# Side-chain replacements in a minibinder against a Leviviricetes coat protein

The target is a coat protein from Leviviricetes.

Target sequence: MLTDPQAVTISGTASSLPKLEQRADTSVYSNVADGVDLFVTQKVAKDGRRRTTASLQKSVIVTDPITGLKSRIPYSISTGTSYPVGIAATDVVALYTALNTALQASTNALLTKIINGER

Starting binder sequence: SMRFQRLLLKLKEAQFIVKFEADDDDQVRQALRDARDALRQMIDYMRNHSVDIDLKSELRHNSQDFIDQLGDDGLSPDAREVKRLLREAIRVAN

Structure prediction before any mutation:
């Protein structure tokens, strides 16, 4: 059973995310006041593969540099796994860890370059 | 209000399902219908109640993102109706 509430810290600010909804494959954890949402899917596809996704969404206030008007605009990050039946969970976790280690090495160097549009 | 925020969350959940469970026709179909119902209720709510400008901004931006996600090709009847309602929600939230 997944922990309820979930908790995330974004730029030093902690948000508690109580579970607000459970569907067959999708769980919704949300702090409505903070505008922080975590969506989780856990499914077995028709071909027998298992697919999981976690998506964290938050809003940010953006000021139009020309008009000075403020807008609340959402942004998100998602991560997922796809794997066949019979693979060990530790192998899937190791692959996930390897990706994040590569993205975040040298103070998020690769991740930052990708976000900034480098190819 | 809390009711509008909950409806917005339901729209965001539906968009997530359509994006990440796209290979499950039954889940996508149900998510599109849930989005339709949430959009109808939010549009009606905005006609009858004042809504925080930040929440309207979030609805507009989420709605445009969902429109872009759905695209123009091969849309089911439910997807076409959701896209129409997303455009209406943007207009009403302005």

All structures and effects on binding described here are estimates from structure prediction, and none has been measured.

## 1. Phe20Tyr, Glu21Arg, Gln27Asn and Asp34Glu

If we introduce Phe20Tyr, Glu21Arg, Gln27Asn and Asp34Glu into the binder, the prediction is looser binding. In the starting design, Phe20 on helix 1 rests against target Thr53 and Ser78, and Glu21 in the following loop hydrogen-bonds to target Thr26. On helix 2, Gln27 only grazes the target, while Asp34 pairs with target Arg23. The variant cannot be placed reliably, so its contacts are unknown. The starting design remains the incumbent, the best design so far.

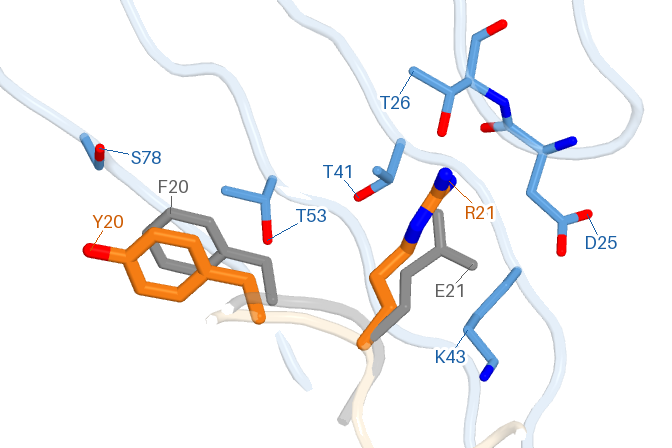
Glu21Arg and Phe20Tyr laid onto the earlier pose near target Thr26, Lys43 and Thr53, with old side chains gray, new ones orange and target residues blue. Each close-up shows one of several predicted models, with close polar atoms joined by dashes; a bond that most other predictions lack is treated as absent in the text.

## 2. Leu9Phe, Glu13Met, Phe16Leu and Asp54Glu

Together, Leu9Phe, Glu13Met, Phe16Leu and Asp54Glu render the binder less potent in the model. Binder Leu9, Glu13 and Phe16 line one face of helix 1, where they meet strand residues including target Phe39. Asp54, on helix 3, lies against target Arg72. The variant has no dependable pose and is dropped. Enlarging one nonpolar side chain while shrinking another may spoil the helix's fit.

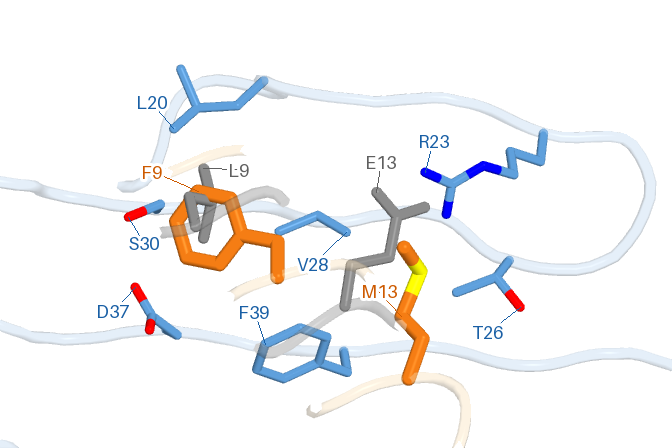
Glu13Met and Leu9Phe with target Arg23, Val28 and Phe39.

## 3. Glu13Arg, Asp24Gln, Asp34Trp and Asp54Arg

What is modeled here is Glu13Arg, Asp24Gln, Asp34Trp and Asp54Arg, and the set appears to impair binding. In the incumbent, Glu13 and Asp34 form salt bridges with target Arg23, and loop residue Asp24 forms one with target Lys43. Stripping acids from beside these basic residues is a plausible cause, although the variant's placement is too uncertain to tell. The incumbent stays.

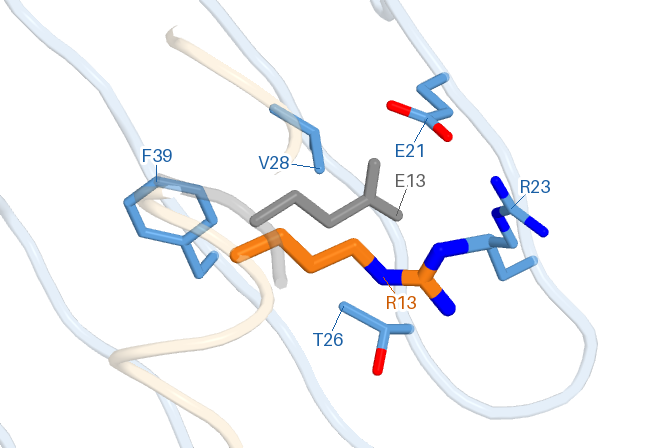
Glu13Arg with target Glu21, Arg23 and Phe39.

## 4. Glu21Asn

Under Glu21Asn, predicted binding is better. The binder's glutamate hydrogen-bonds to target Thr26 and touches Thr41 and Lys43, but it also holds a negative charge near target Asp25. The shorter, neutral asparagine hydrogen-bonds to target Thr41 instead, and binder Gln27 gains a hydrogen bond to Asp25. Relieving the repulsion while keeping a polar group probably accounts for the gain. This variant becomes the incumbent.

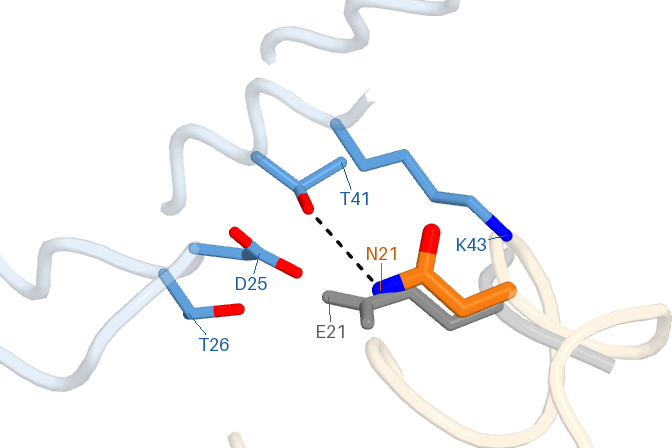
Glu21Asn with target Asp25, Thr26, Thr41 and Lys43.

## 5. Lys12Pro and Asn62Leu

If we introduce Lys12Pro and Asn62Leu, we can expect much looser binding. In the incumbent, Lys12 pairs with target Asp37 and lies along Phe39, while Asn62 on helix 3 touches target Pro74. No credible complex emerges for the variant, which is discarded. Proline is the likelier cause, since it removes the charge and tends to kink a helix, but the replacements are not tested separately.

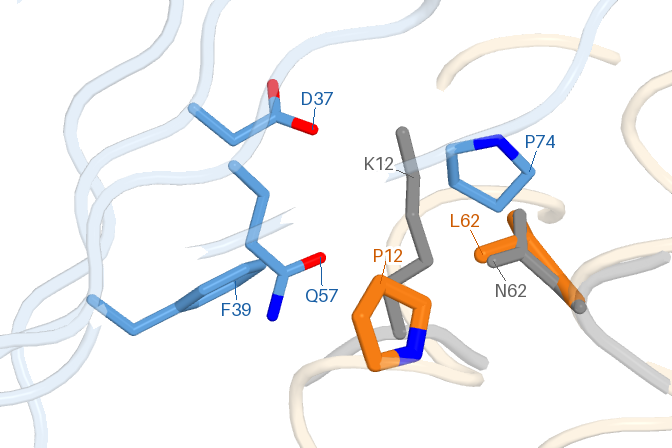
Lys12Pro and Asn62Leu laid onto the earlier pose near target Asp37, Phe39 and Pro74.

## 6. Asp54Leu and Ser57Thr

Asp54Leu and Ser57Thr render the binder more potent, by prediction. On helix 3, the aspartate leans on target Arg72, whereas the leucine reaches target Ile61, Lys70 and Ser71. The threonine keeps the serine's hydrogen bond to the Arg72 backbone and adds contact with Ser71. Broader coverage of these strand residues may explain the gain, though neither replacement can be credited alone. Both are carried forward.

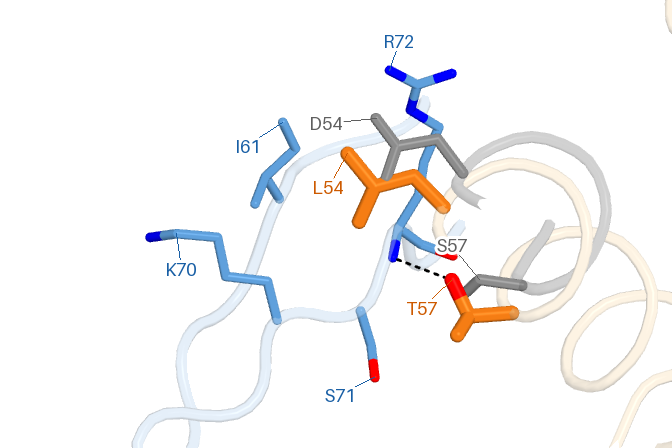
Asp54Leu and Ser57Thr with target Ile61, Lys70, Ser71 and Arg72.

## 7. Glu13Arg

Glu13Arg is modeled alone, and it appears to leave binding essentially unaffected. Binder position 13 sits between opposite charges, target Glu21 and Arg23. Glutamate pairs with Arg23 and lies uncomfortably near Glu21, and arginine reverses that arrangement. Both side chains cover target Val28 and Phe39, so the exchange seems roughly even. The incumbent keeps Glu13.

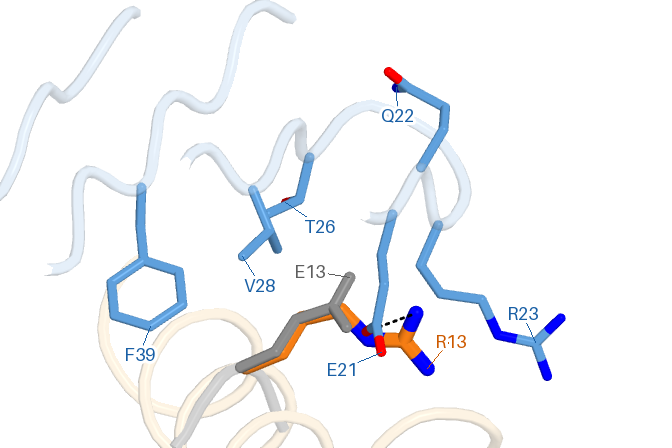
Glu13Arg with target Glu21, Arg23, Val28 and Phe39.

## 8. Leu55Asp

Under Leu55Asp, computed binding is better. The leucine on helix 3 makes only glancing contact with target Arg72, while the aspartate forms a salt bridge with it. That arginine already pairs with binder Glu58, but its guanidinium group can serve more than one carboxylate, which probably explains the benefit. Asp55 joins the incumbent.

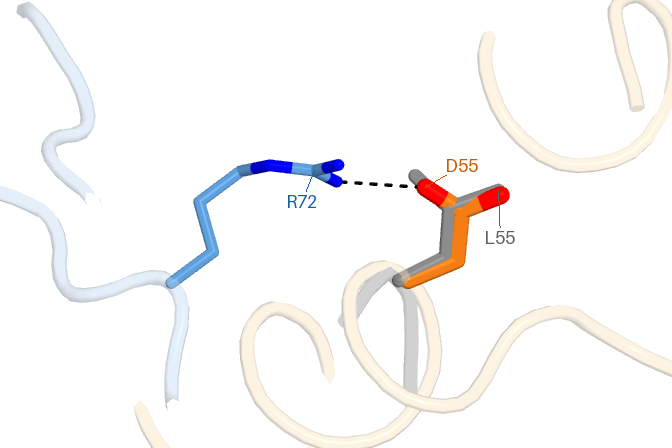
Leu55Asp with target Arg72.

## 9. Glu13Met, Asp24Leu, Ala31Asn and His61Met

If we introduce Glu13Met, Asp24Leu, Ala31Asn and His61Met, predicted binding is much looser. Met13 and Leu24 still touch target Arg23 and Lys43, respectively, but cannot form the salt bridges that the acids do. Asn31 on helix 2 merely brushes Arg23, and Met61 on helix 3 meets target Ile73 and Pro74 as the histidine does. Binder Leu9 also loses target Phe39. The lost charge pairs may contribute, even though binder Arg6 gains one with target Glu21. The set is rejected.

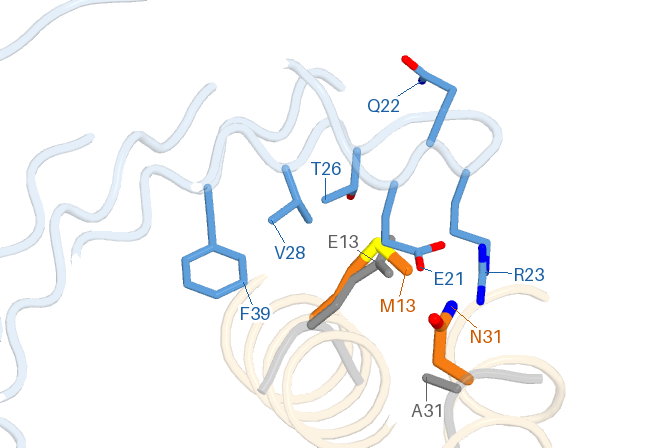
Glu13Met and Ala31Asn with target Glu21, Arg23 and Phe39.

## 10. Leu54Gln

Leu54Gln renders the binder less potent in the prediction. The incumbent's leucine contacts target Ile61, Lys70, Ser71 and Arg72. Glutamine loses Ser71 but adds a hydrogen bond to Arg72, and on helix 1, binder Glu13 sits less closely against target Arg23. These small shifts do not clearly explain the decline. Leu54 is retained.

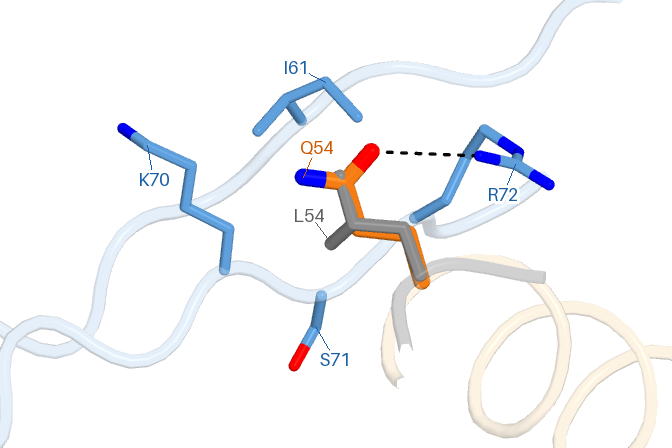
Leu54Gln with target Ile61, Lys70, Ser71 and Arg72.

## 11. Arg6Tyr and Asn21Gln

What is modeled in this case is Arg6Tyr with Asn21Gln, and the pair appears to impair binding. Arg6, early in helix 1, skims target Leu20, whereas the tyrosine makes no lasting contact. Gln21 preserves the hydrogen bond to target Thr41, but binder Gln27 loses its bond to target Asp25. Either replacement could be responsible, and neither is kept.

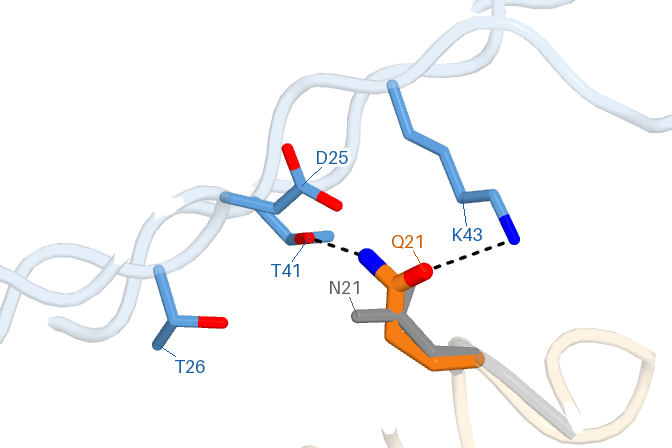
Asn21Gln with target Asp25, Thr41 and Lys43.

## 12. Lys12Phe

Under Lys12Phe, modeled binding is much worse. The ring touches target Phe39, Gln57 and Pro74, but the lysine's salt bridge to target Asp37 is gone. Along helix 1, binder Leu9, Glu13 and Phe16 also lose contact with target Ser30, Arg23 and Val40, respectively. Lysine probably suits this site because its slender chain lies along Phe39 while its charged tip reaches Asp37. The incumbent is unchanged.

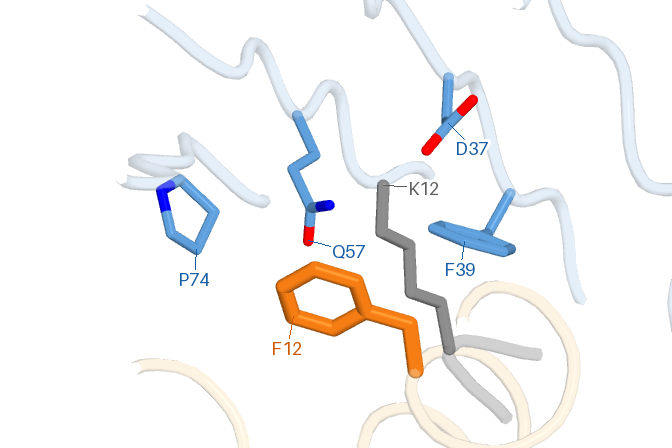
Lys12Phe with target Asp37, Phe39, Gln57 and Pro74.

## 13. Phe16Tyr, Phe20Leu, Gln27Tyr and Asp34Ser

If we introduce Phe16Tyr, Phe20Leu, Gln27Tyr and Asp34Ser, the model gives much looser binding. Tyr16 hydrogen-bonds to target Thr41 and Thr53 but gives up the phenylalanine's contacts with Thr26 and Val40. Leu20 still meets target Thr53, Tyr27 trades a hydrogen bond with target Asp25 for one with Thr26, and Ser34 abandons the salt bridge to target Arg23. The new hydrogen bonds apparently fail to offset the lost packing and charge pairing. The variant is set aside.

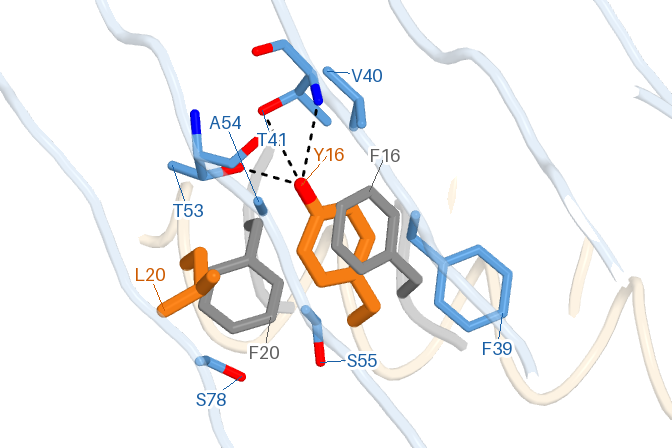
Phe16Tyr and Phe20Leu with target Phe39, Thr41, Thr53 and Ser55.

## 14. Arg6Tyr and Leu54Glu

Arg6Tyr and Leu54Glu render the binder far less potent, as computed. Tyr6 again finds no steady partner. Glu54 keeps the leucine's contacts with target Ile61, Lys70 and Arg72 but loses Ser71, and it forms no salt bridge with either basic residue. The contacts do not account for so large a drop, and the incumbent stands.

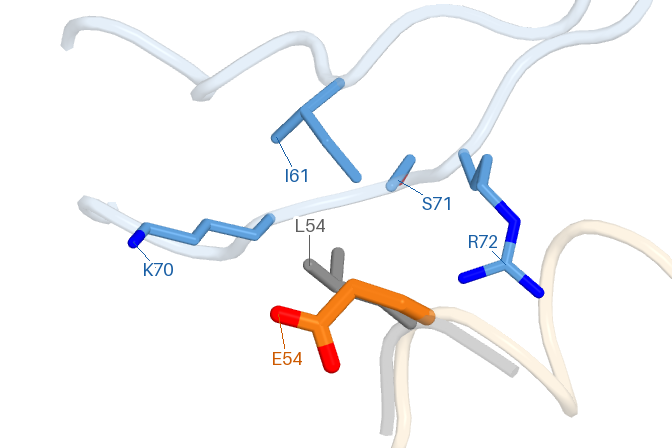
Leu54Glu with target Ile61, Lys70, Ser71 and Arg72.

## 15. Arg6Lys, Lys10Arg, Lys12Tyr and Phe16Gly

The modeled set is Arg6Lys, Lys10Arg, Lys12Tyr and Phe16Gly, and it appears to impair binding severely. The first two replacements conserve charge at lightly engaged positions on helix 1. Tyr12, however, cannot form a salt bridge with target Asp37, and Gly16 removes a ring that spans target Thr26, Phe39, Val40, Thr41, Thr53 and Ser55. These are the likelier causes, although no trustworthy pose is available to check. The set is dropped.

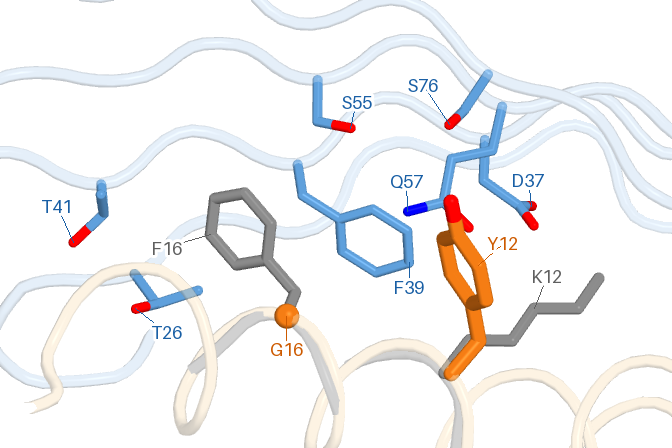
Lys12Tyr and Phe16Gly laid onto the earlier pose near target Asp37, Phe39 and Thr41.

## 16. Glu13Gln, Ile17Phe, Asp23Tyr and Thr57Asn

Under Glu13Gln, Ile17Phe, Asp23Tyr and Thr57Asn, predicted binding is much worse. In the incumbent, Glu13 pairs with target Arg23, and loop residue Asp23 with target Lys43 and Arg51. Ile17 fits against target Arg23 and Thr26, and Thr57 bonds to the target's Arg72 backbone. Lost charges or added bulk could be at fault, but the variant's position on the target is unresolved. It is not kept.

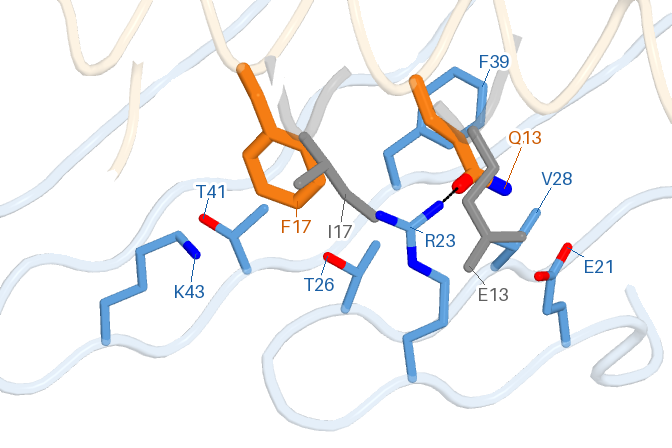
Glu13Gln and Ile17Phe with target Arg23, Thr26 and Phe39.

## 17. Glu13Arg, Asn21Gln, Gln30Asp and Arg40Leu

If we introduce Glu13Arg, Asn21Gln, Gln30Asp and Arg40Leu, the prediction is tighter binding. Arg13 switches its salt bridge from target Arg23 to target Glu21, which binder Arg6 now also engages. Gln21 keeps the hydrogen bond to target Thr41 and extends to Lys43. On helix 2, Asp30 comes just within reach of target Arg23, while position 40 stays clear of the target. Glu13Arg alone is neutral in trial 7, so the gain probably involves the other replacements, perhaps with Asp30 easing the repulsion between the arginines. All four are carried forward.

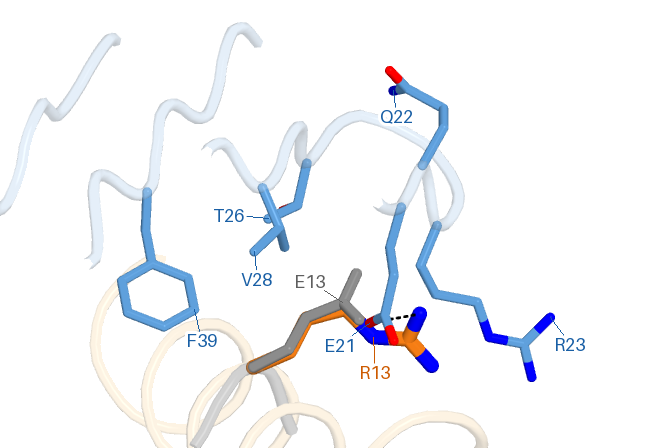
Glu13Arg with target Glu21, Arg23 and Val28.

## 18. Leu7Ile and Asn62Ile

Leu7Ile and Asn62Ile render the binder more potent in the model. Position 7 on helix 1 makes no persistent target contact with either side chain. Asn62 lightly touches target Gln57 and Pro74, and Ile62 only Pro74, while binder Arg6 loses its salt bridge to target Glu21. The contacts do not explain the improvement, which might arise within the binder. This variant becomes the incumbent.

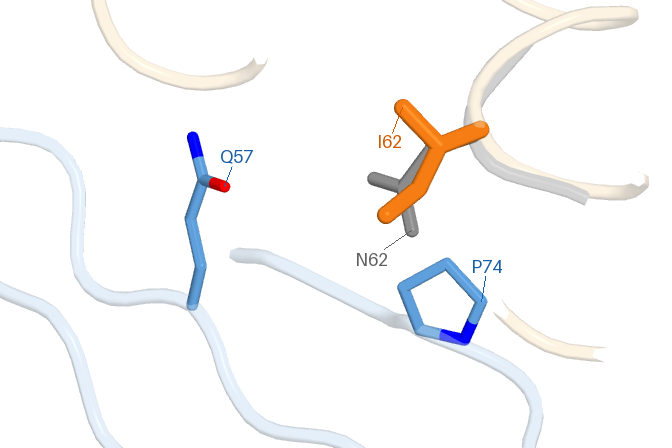
Asn62Ile with target Gln57 and Pro74.

## 19. Leu54Glu

Leu54Glu is modeled alone, and it appears to leave binding about the same. Glutamate keeps the contacts with target Ile61, Lys70 and Arg72 but not Ser71, and binder Glu58 loses its hydrogen bond to target Ser59. Position 54 therefore need not be nonpolar. The result casts suspicion on Arg6Tyr in trial 14, although the incumbent has changed since then. Leu54 stays.

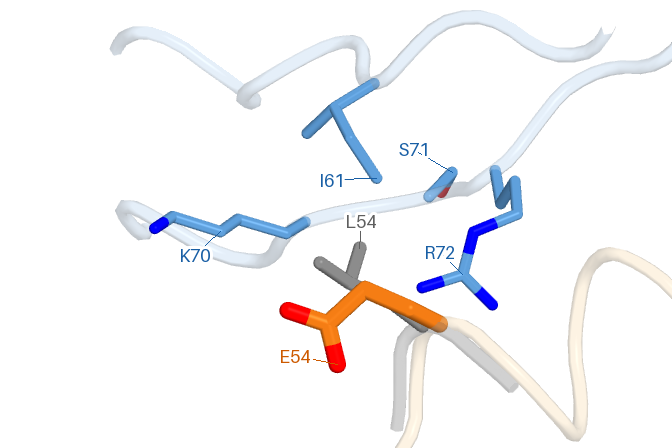
Leu54Glu with target Ile61, Lys70, Ser71 and Arg72.

## Final design and what the target favors

The best design is the incumbent from trial 18, which has a confidently modeled interface and is predicted to bind far better than the start. It carries Leu7Ile, Glu13Arg, Glu21Gln, Gln30Asp, Arg40Leu, Asp54Leu, Leu55Asp, Ser57Thr and Asn62Ile.

Final binder sequence: SMRFQRILLKLKRAQFIVKFQADDDDQVRDALRDARDALLQMIDYMRNHSVDILDKTELRHISQDFIDQLGDDGLSPDAREVKRLLREAIRVAN

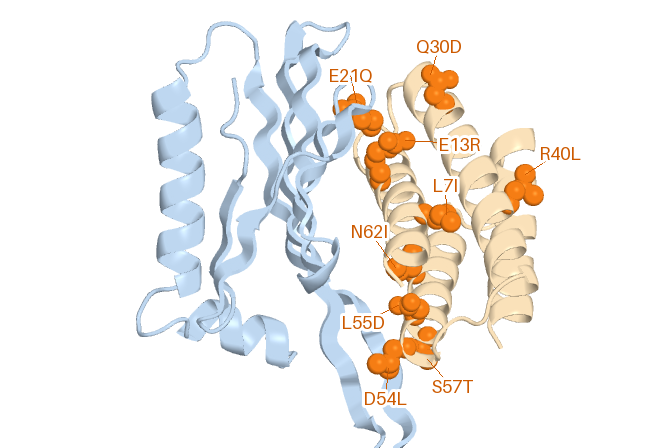
The whole final complex, with the target pale blue, the binder pale orange and side chains that differ from the start as orange spheres.

The predictions favor a helix laid across the target's strands, with binder Leu9, Phe16, Ile17 and Phe20 supplying nonpolar contact around target Val28, Phe39, Thr26 and Thr53. Every variant that alters these positions fares worse, though always with other replacements present. Binder position 12 favors lysine, paired with target Asp37, and position 13 accepts a long side chain of either charge.

Around the following loop, the predictions favor a neutral amide at binder position 21, bonded to target Thr41. The best design also keeps acids at binder positions 23, 24 and 34, facing target Arg51, Lys43 and Arg23, respectively. On helix 3, the favored arrangement surrounds target Arg72 with binder Asp55 and Glu58 at its side chain and Thr57 at its backbone. Position 54 does about as well with glutamate as with leucine, and less well with glutamine.

The predictions argue against an aromatic ring at binder position 12, an acid at position 21 beside target Asp25 and, less certainly, tyrosine at position 6 or proline within helix 1. They also suggest that trading a salt bridge for extra nonpolar contact is a poor exchange on this target.